A tryptophan on a helix, with leucines, phenylalanines and arginines for company, marks the site considered here on an anti-sigma factor antagonist from the Bacteroidota/Chlorobiota group. The binder is a nanobody.

Target sequence: MYFTINAEDNKYFIMCEGSLNAASVEEFRNTVEPFINEFRAPIVIDLDKVDYVSSAGIRAFLLLFRAAMAKAPQTGLHFMDMVTLANISPQVQQILDISGLSDSLKQWNEERNPQG

Starting nanobody: EVQLLESGGGLVQPGGSLRLSCAASGRSISNLDVGWFRQAPGKGREFVATIRASNGITYYGDSVKGRFTISRDNSKNTAYLQMNSLRAEDTAVYYCAAALNVDVPVDDSEVYMYWGQGTQVTVSS

Backbone model:
């Protein structure tokens, strides 16, 4: 995978390109998790150029959110405000839907903003 | 936040039975996979059992298969572990854990987001 990191508007935008699978998941985690563990600003994981996510990739997203949950008390933010998955392609969205991760993200967002 | 509280541990003779409860608070567990792990002194954490939210399918570690039964009662926001035919090697601290209902291996403790503090089970004459 390839990564391009830009800082804008008090956020880090991490553009990912390629497939998130068993071969690339370690590189993804090593690139992204430090932004959570050494938190300075929210991160946006830009998936526009990600063409596939395997079950290993789904696990990597779960572990990223777990790291955010662990760090959140020190940041004053809800963990869903610390990490955003953005620009998800239709192909990857279908994978997230089938895996159950989409439903879990919806529930976490409801927890973050329970009532208006 | 989900908080998990285990109960029902204690001292029991070999061949006996115990039922552990895992009461959740903060939010419903109806959409969470709920499982049990155990840790004996000087040993690593071992997978015991999990019940998936999506289909209710249960999974068991090889060492407890046929003797333990996991169940859940979503109306009480509680999961249960029925432990029958207990043996000395079942002695451990038992931890309740909950994970998001996603298609990942249930025996991987790293995917469980919520953990209880544990309850002691001791099997001794």

Every structure and outcome here comes from computation, and none from experiment. Residues are numbered sequentially along each chain, without an antibody scheme. The starting nanobody, which is the first running best, meets the target mainly through CDR3, with further contacts from CDR1.

## Variant 1: D103Y

Q: What does D103Y do in the binder's CDR3?

A: It is expected to reduce affinity. Asp103 rests against target Ser99, and their backbones share a hydrogen bond. With tyrosine, the model cannot place the nanobody reliably, so there are no new contacts to inspect.

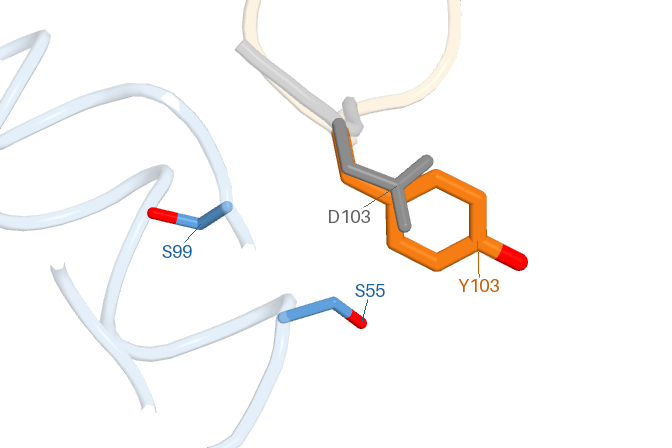
D103Y beside target Ser55 and Ser99, with the old side chain gray, the new one orange and target residues blue. Each close-up shows one of several predicted models, with close polar atoms joined by dashes; the text goes by what most predictions agree on, which may be fewer bonds.

## Variant 2: M113I

Q: How does M113I, further along CDR3, fare?

A: It is predicted to be deleterious. Met113 lies against target Leu62, Arg66, Met69 and Trp108, whereas the isoleucine variant has no dependable pose. A shorter side chain that branches near the backbone may be unable to span this patch.

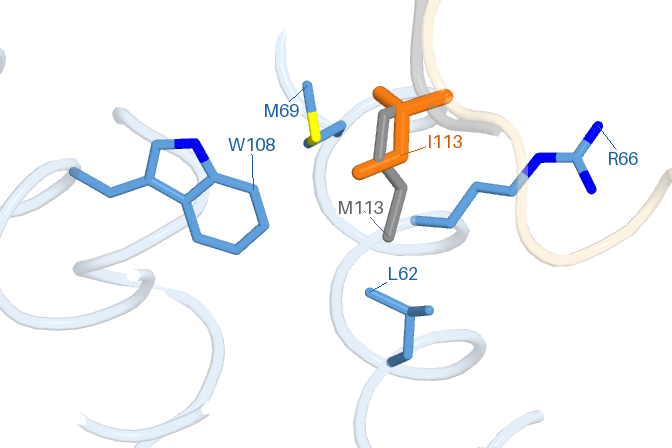
M113I with target Leu62, Arg66, Met69 and Trp108.

## Variant 3: D103G

Q: What if D103G removes the aspartate side chain?

A: Predicted binding is reduced, and the complex becomes uncertain. Glycine could in principle keep the backbone hydrogen bond to target Ser99, so the aspartate side chain may matter through its packing or its effect on loop shape.

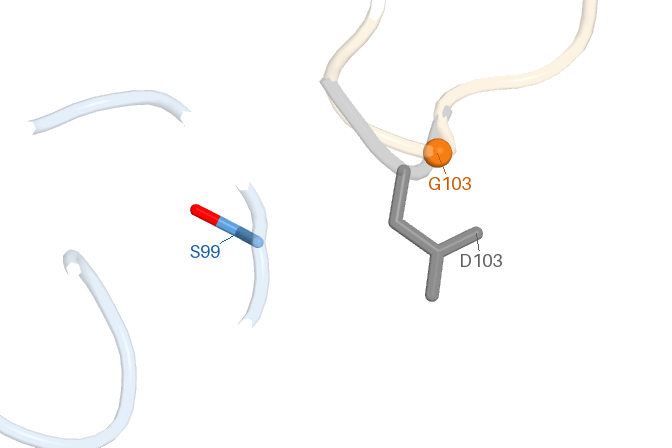
D103G next to target Ser99.

## Variant 4: V111Y

Q: What follows from placing a ring in CDR3 with V111Y?

A: The variant is less likely to bind, by the model. Val111 only grazes target Arg59, yet tyrosine leaves the binding mode unresolved. The ring may be too bulky for this part of the loop.

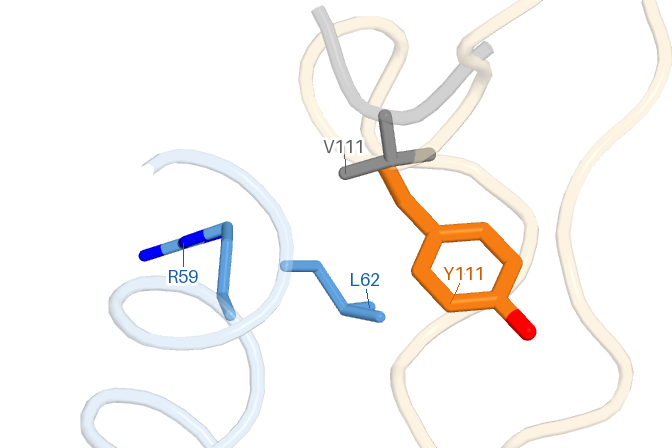
V111Y near target Arg59 and Leu62.

## Variant 5: V111A

Q: And a smaller side chain, V111A?

A: This too is expected to hurt, and no reliable pose emerges. Valine's slight contact with target Arg59 hardly explains the result. With both larger and smaller residues disfavored, the loop may need an intermediate size here.

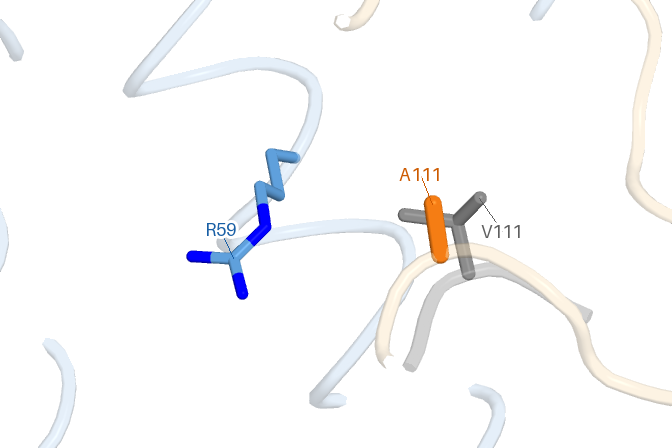
V111A near target Arg59.

## Variant 6: V102N and D103V

Q: What do V102N and D103V do together?

A: The pair is expected to reduce affinity. Val102 nestles against target Leu62, Ser99 and Leu101, next to the backbone bond from binder Asp103, but the variant cannot be positioned with confidence. A polar amide plausibly suits those leucines poorly, although the two substitutions' effects cannot be separated.

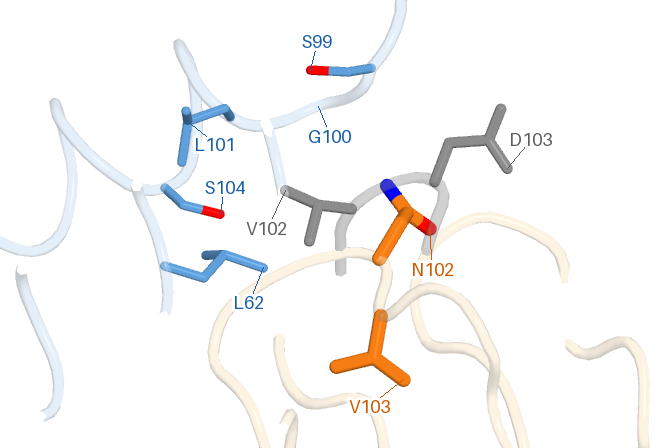
V102N and D103V laid onto the earlier design's pose, with target Leu62, Ser99, Gly100, Leu101 and Ser104.

## Variant 7: V104N

Q: How does the polar substitution V104N affect CDR3?

A: Predicted binding is reduced. Val104 touches target Arg59 and Leu62, and with asparagine the model settles on no clear complex. Valine probably makes a better partner for leucine and the hydrocarbon stem of arginine.

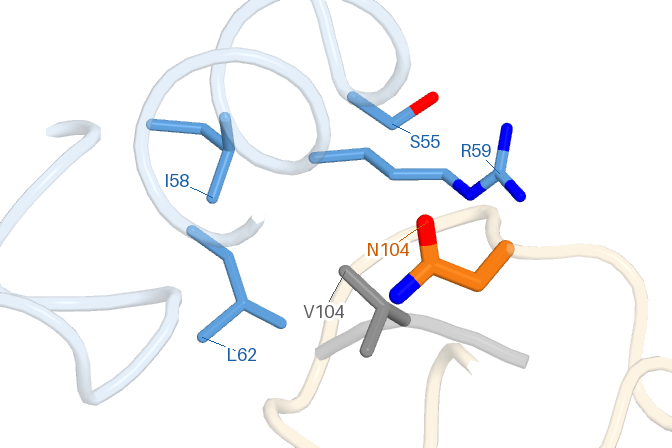
V104N with target Ser55, Ile58, Arg59 and Leu62.

## Variant 8: V104Y

Q: What about an aromatic residue there, V104Y?

A: It is predicted to be deleterious. Valine's contacts with target Arg59 and Leu62 give way to an uncertain pose. Taken with the asparagine result, this suggests a preference for a compact, nonpolar side chain. The starting nanobody remains the running best.

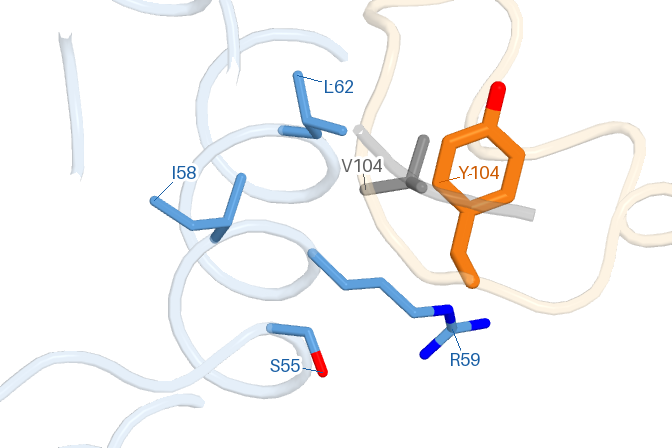
V104Y with target Ser55, Ile58, Arg59 and Leu62.

## Variant 9: L100W

Q: What happens when L100W enlarges a hydrophobic residue early in CDR3?

A: It is expected to enhance affinity greatly. Leu100 reaches target Ser104 and Trp108. Tryptophan keeps those partners and adds target Leu62, Phe65, Met69, Phe79, Leu101 and Leu105. Its broad indole ring appears to fill a hydrophobic pocket between helices that leucine leaves partly empty. This variant becomes the running best.

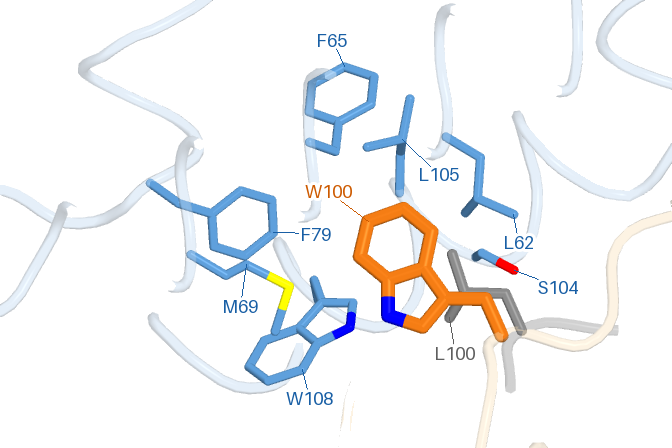
L100W among target Leu62, Phe65, Met69, Phe79, Ser104, Leu105 and Trp108.

## Variant 10: Y114F

Q: What is the effect of removing a CDR3 hydroxyl with Y114F?

A: Predicted binding is improved. Tyr114 contacts target Met69, while phenylalanine also reaches target Trp108. Binder Val2 meets that tryptophan too, although binder Trp100 loses touch with target Met69. The less polar ring may settle more easily on this surface. Y114F is carried forward.

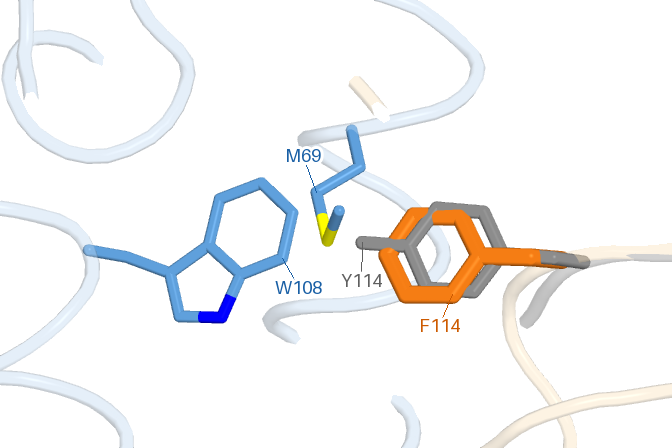
Y114F beside target Met69 and Trp108.

## Variant 11: R27F

Q: In CDR1, how does R27F fare?

A: It is expected to hurt. In the running best, Arg27 lies against target Trp108 and Glu111, forming a salt bridge with the latter. Phenylalanine keeps only the tryptophan contact. Meanwhile binder Val2 leaves target Trp108, and binder Trp100 regains target Met69. A long, positive side chain probably better suits a spot that is both aromatic and acidic.

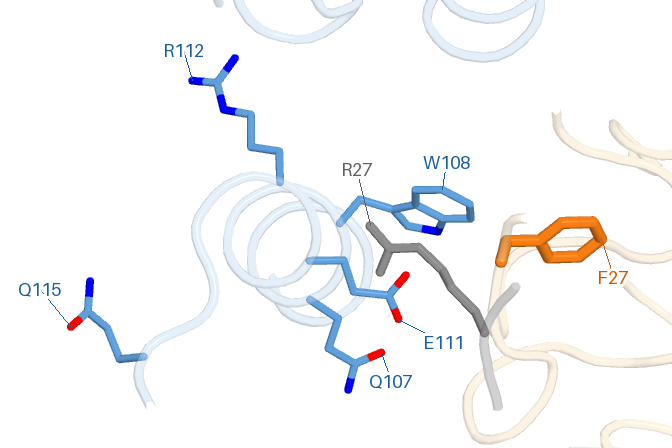
R27F with target Gln107, Trp108, Glu111, Arg112 and Gln115.

## Variant 12: D103L

Q: What does D103L do in the present running best?

A: The model makes it less likely to bind. Leucine preserves both the backbone hydrogen bond and the packing with target Ser99. Elsewhere, binder Glu110 gains a salt bridge to target Arg29 and contact with target Leu63, binder Trp100 regains target Met69, and binder Val2 loses target Trp108. These shifts offer no clear explanation, though aspartate may help shape the loop.

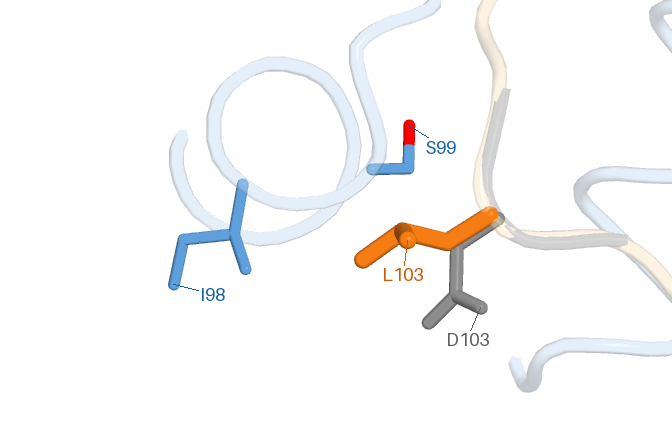
D103L beside target Ile98 and Ser99.

## Variant 13: M113F

Q: What comes of exchanging a flexible chain for a ring with M113F?

A: It is predicted to be beneficial. Phenylalanine retains methionine's contacts with target Leu62, Arg66 and Met69 and adds target Phe65, while binder Trp100 recovers target Met69. The ring plausibly offers reach that isoleucine lacks and more surface than methionine. M113F joins the running best.

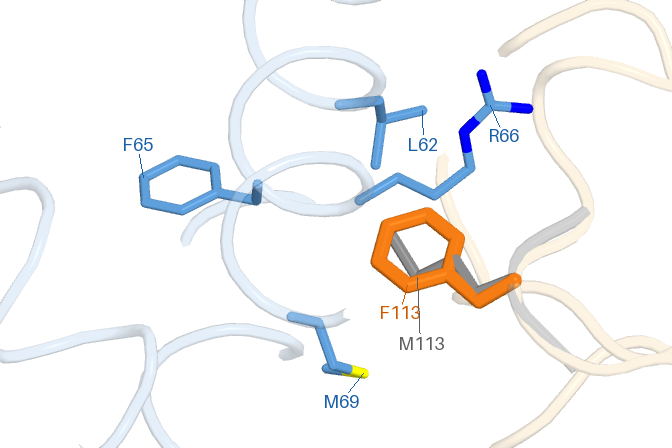
M113F against target Leu62, Phe65, Arg66 and Met69.

## Variant 14: W100L

Q: With binder Phe113 and Phe114 in place, what does the reversal W100L do?

A: It is expected to reduce affinity. Leucine touches target Leu62, Ser104 and Trp108 but gives up target Phe65, Met69, Phe79, Leu101 and Leu105. The binder's new phenylalanines apparently cannot compensate for an underfilled pocket, and Trp100 stays.

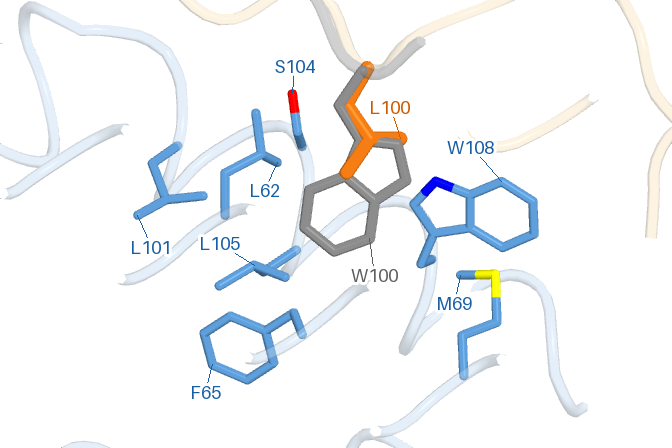
W100L among target Leu62, Phe65, Met69, Leu101, Ser104, Leu105 and Trp108.

## Variant 15: V111I

Q: How does the extra carbon of V111I register?

A: Predicted binding is essentially unchanged. Val111 skims target Arg59, Leu63 and Arg66, whereas isoleucine presses on target Leu62. Binder Val104 shifts from that leucine to target Ile58, and binder Glu110 picks up target Arg29 and Leu63. A branched residue close to valine's size seems tolerated, but the running best keeps valine.

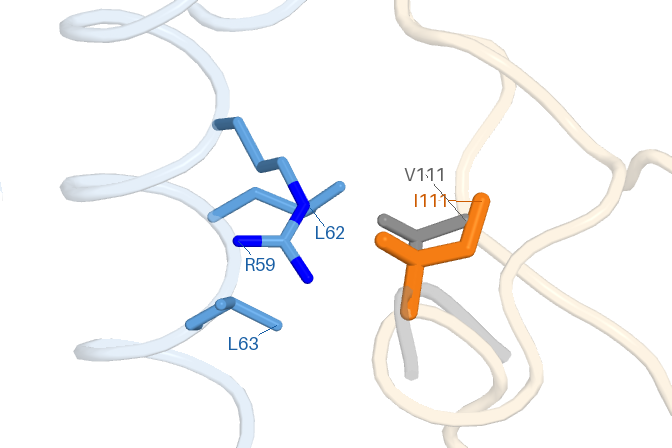
V111I near target Arg59, Leu62 and Leu63.

## Variant 16: D108E

Q: What if D108E lengthens an acidic side chain in CDR3?

A: It is predicted to be neutral. Either acid forms a salt bridge with target Arg59, suggesting that charge matters more than length. Binder Glu110 gains target Arg29 and Leu63, and binder Val104 loses target Leu62, with no evident net effect. Asp108 is retained.

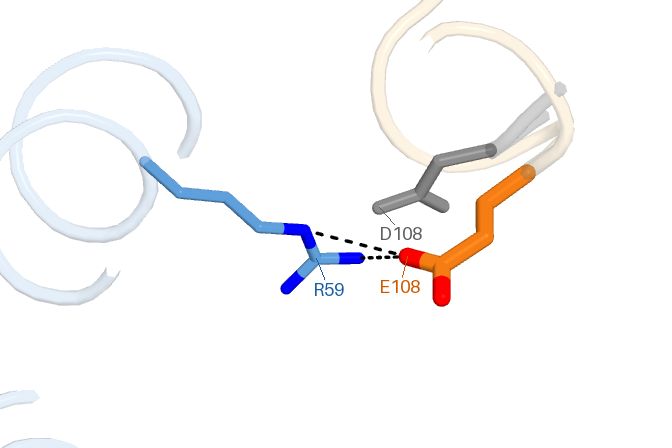
D108E beside target Arg59.

## Variant 17: N31T and F114N

Q: What results from combining N31T in CDR1 with F114N in CDR3?

A: Together they are expected to help. Thr31 still touches target Gln107 but lacks asparagine's hydrogen bond to it. Asn114 has no lasting target contact, where phenylalanine meets target Met69 and Trp108.

Around them, binder Asn101 gains a backbone hydrogen bond to target Ser104, and binder Phe113 trades target Leu62 and Phe65 for target Trp108. Binder Arg27 loses its salt bridge to target Glu111. A resettling of the loops may outweigh the losses, but neither substitution can be credited alone. Both enter the running best.

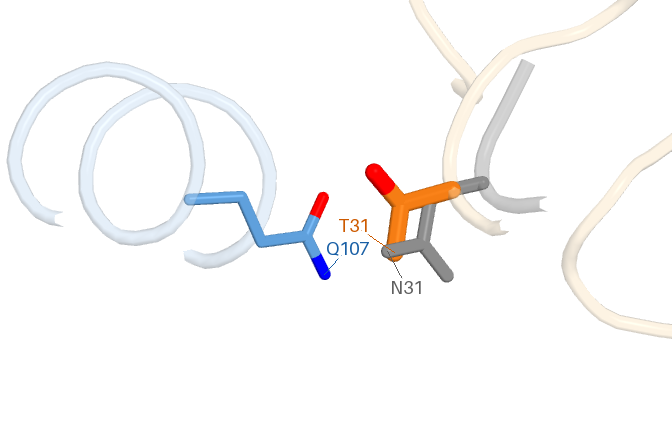
N31T beside target Gln107.

## Variant 18: Y112F

Q: What does removing the hydroxyl with Y112F do in CDR3?

A: Predicted binding is reduced. Both rings merely brush target Arg66, so the contacts do not explain the difference. The hydroxyl may have a role within the nanobody itself, and Tyr112 stays.

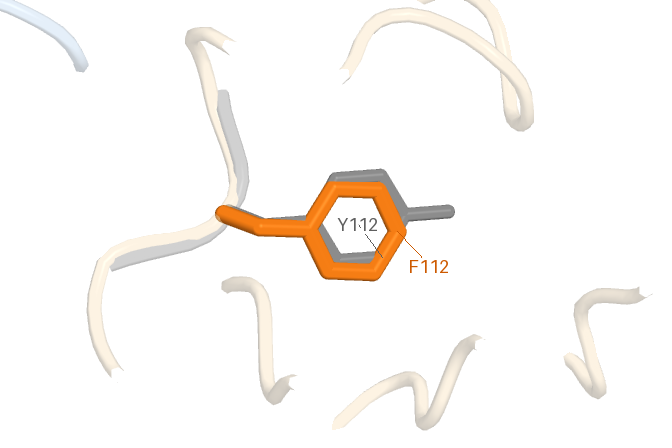
Y112F, with no target residue close enough to be drawn.

## What the predictions favor

The overall best is variant 17, which differs from the start by N31T, L100W, M113F and Y114N. Its interface is confidently modelled, and its predicted binding is greatly improved over the start.

Final nanobody: EVQLLESGGGLVQPGGSLRLSCAASGRSISTLDVGWFRQAPGKGREFVATIRASNGITYYGDSVKGRFTISRDNSKNTAYLQMNSLRAEDTAVYYCAAAWNVDVPVDDSEVYFNWGQGTQVTVSS

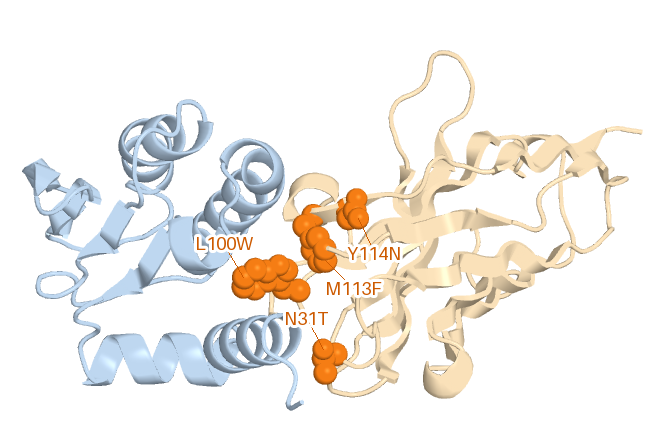
The final complex, with the target pale blue, the binder pale orange and side chains that differ from the start as orange spheres.

Above all, the predictions favor tryptophan at binder position 100, in the pocket lined by target Leu62, Phe65, Phe79, Leu105 and Trp108. Phenylalanine at binder position 113 covers the adjoining surface of target Arg66, Met69 and Trp108. Compact nonpolar residues suit binder positions 102 and 104, though the evidence for 102 comes only from a paired substitution. Binder position 111 accepts valine or isoleucine, and position 114 needs no ring, at least alongside Thr31.

Around this core, the favored binder keeps acids at positions 108 and 110 facing target Arg59, aspartate at 103 against target Ser99, and arginine at 27 beside target Trp108 and Glu111, even without a salt bridge.

In the binder, the predictions argue against shrinking Trp100, replacing Asp103, and putting isoleucine at 113, asparagine or tyrosine at 104, alanine or tyrosine at 111, or phenylalanine at 27 or 112. Added aromatic bulk is expected to help where the target offers a hydrophobic pocket or patch to receive it.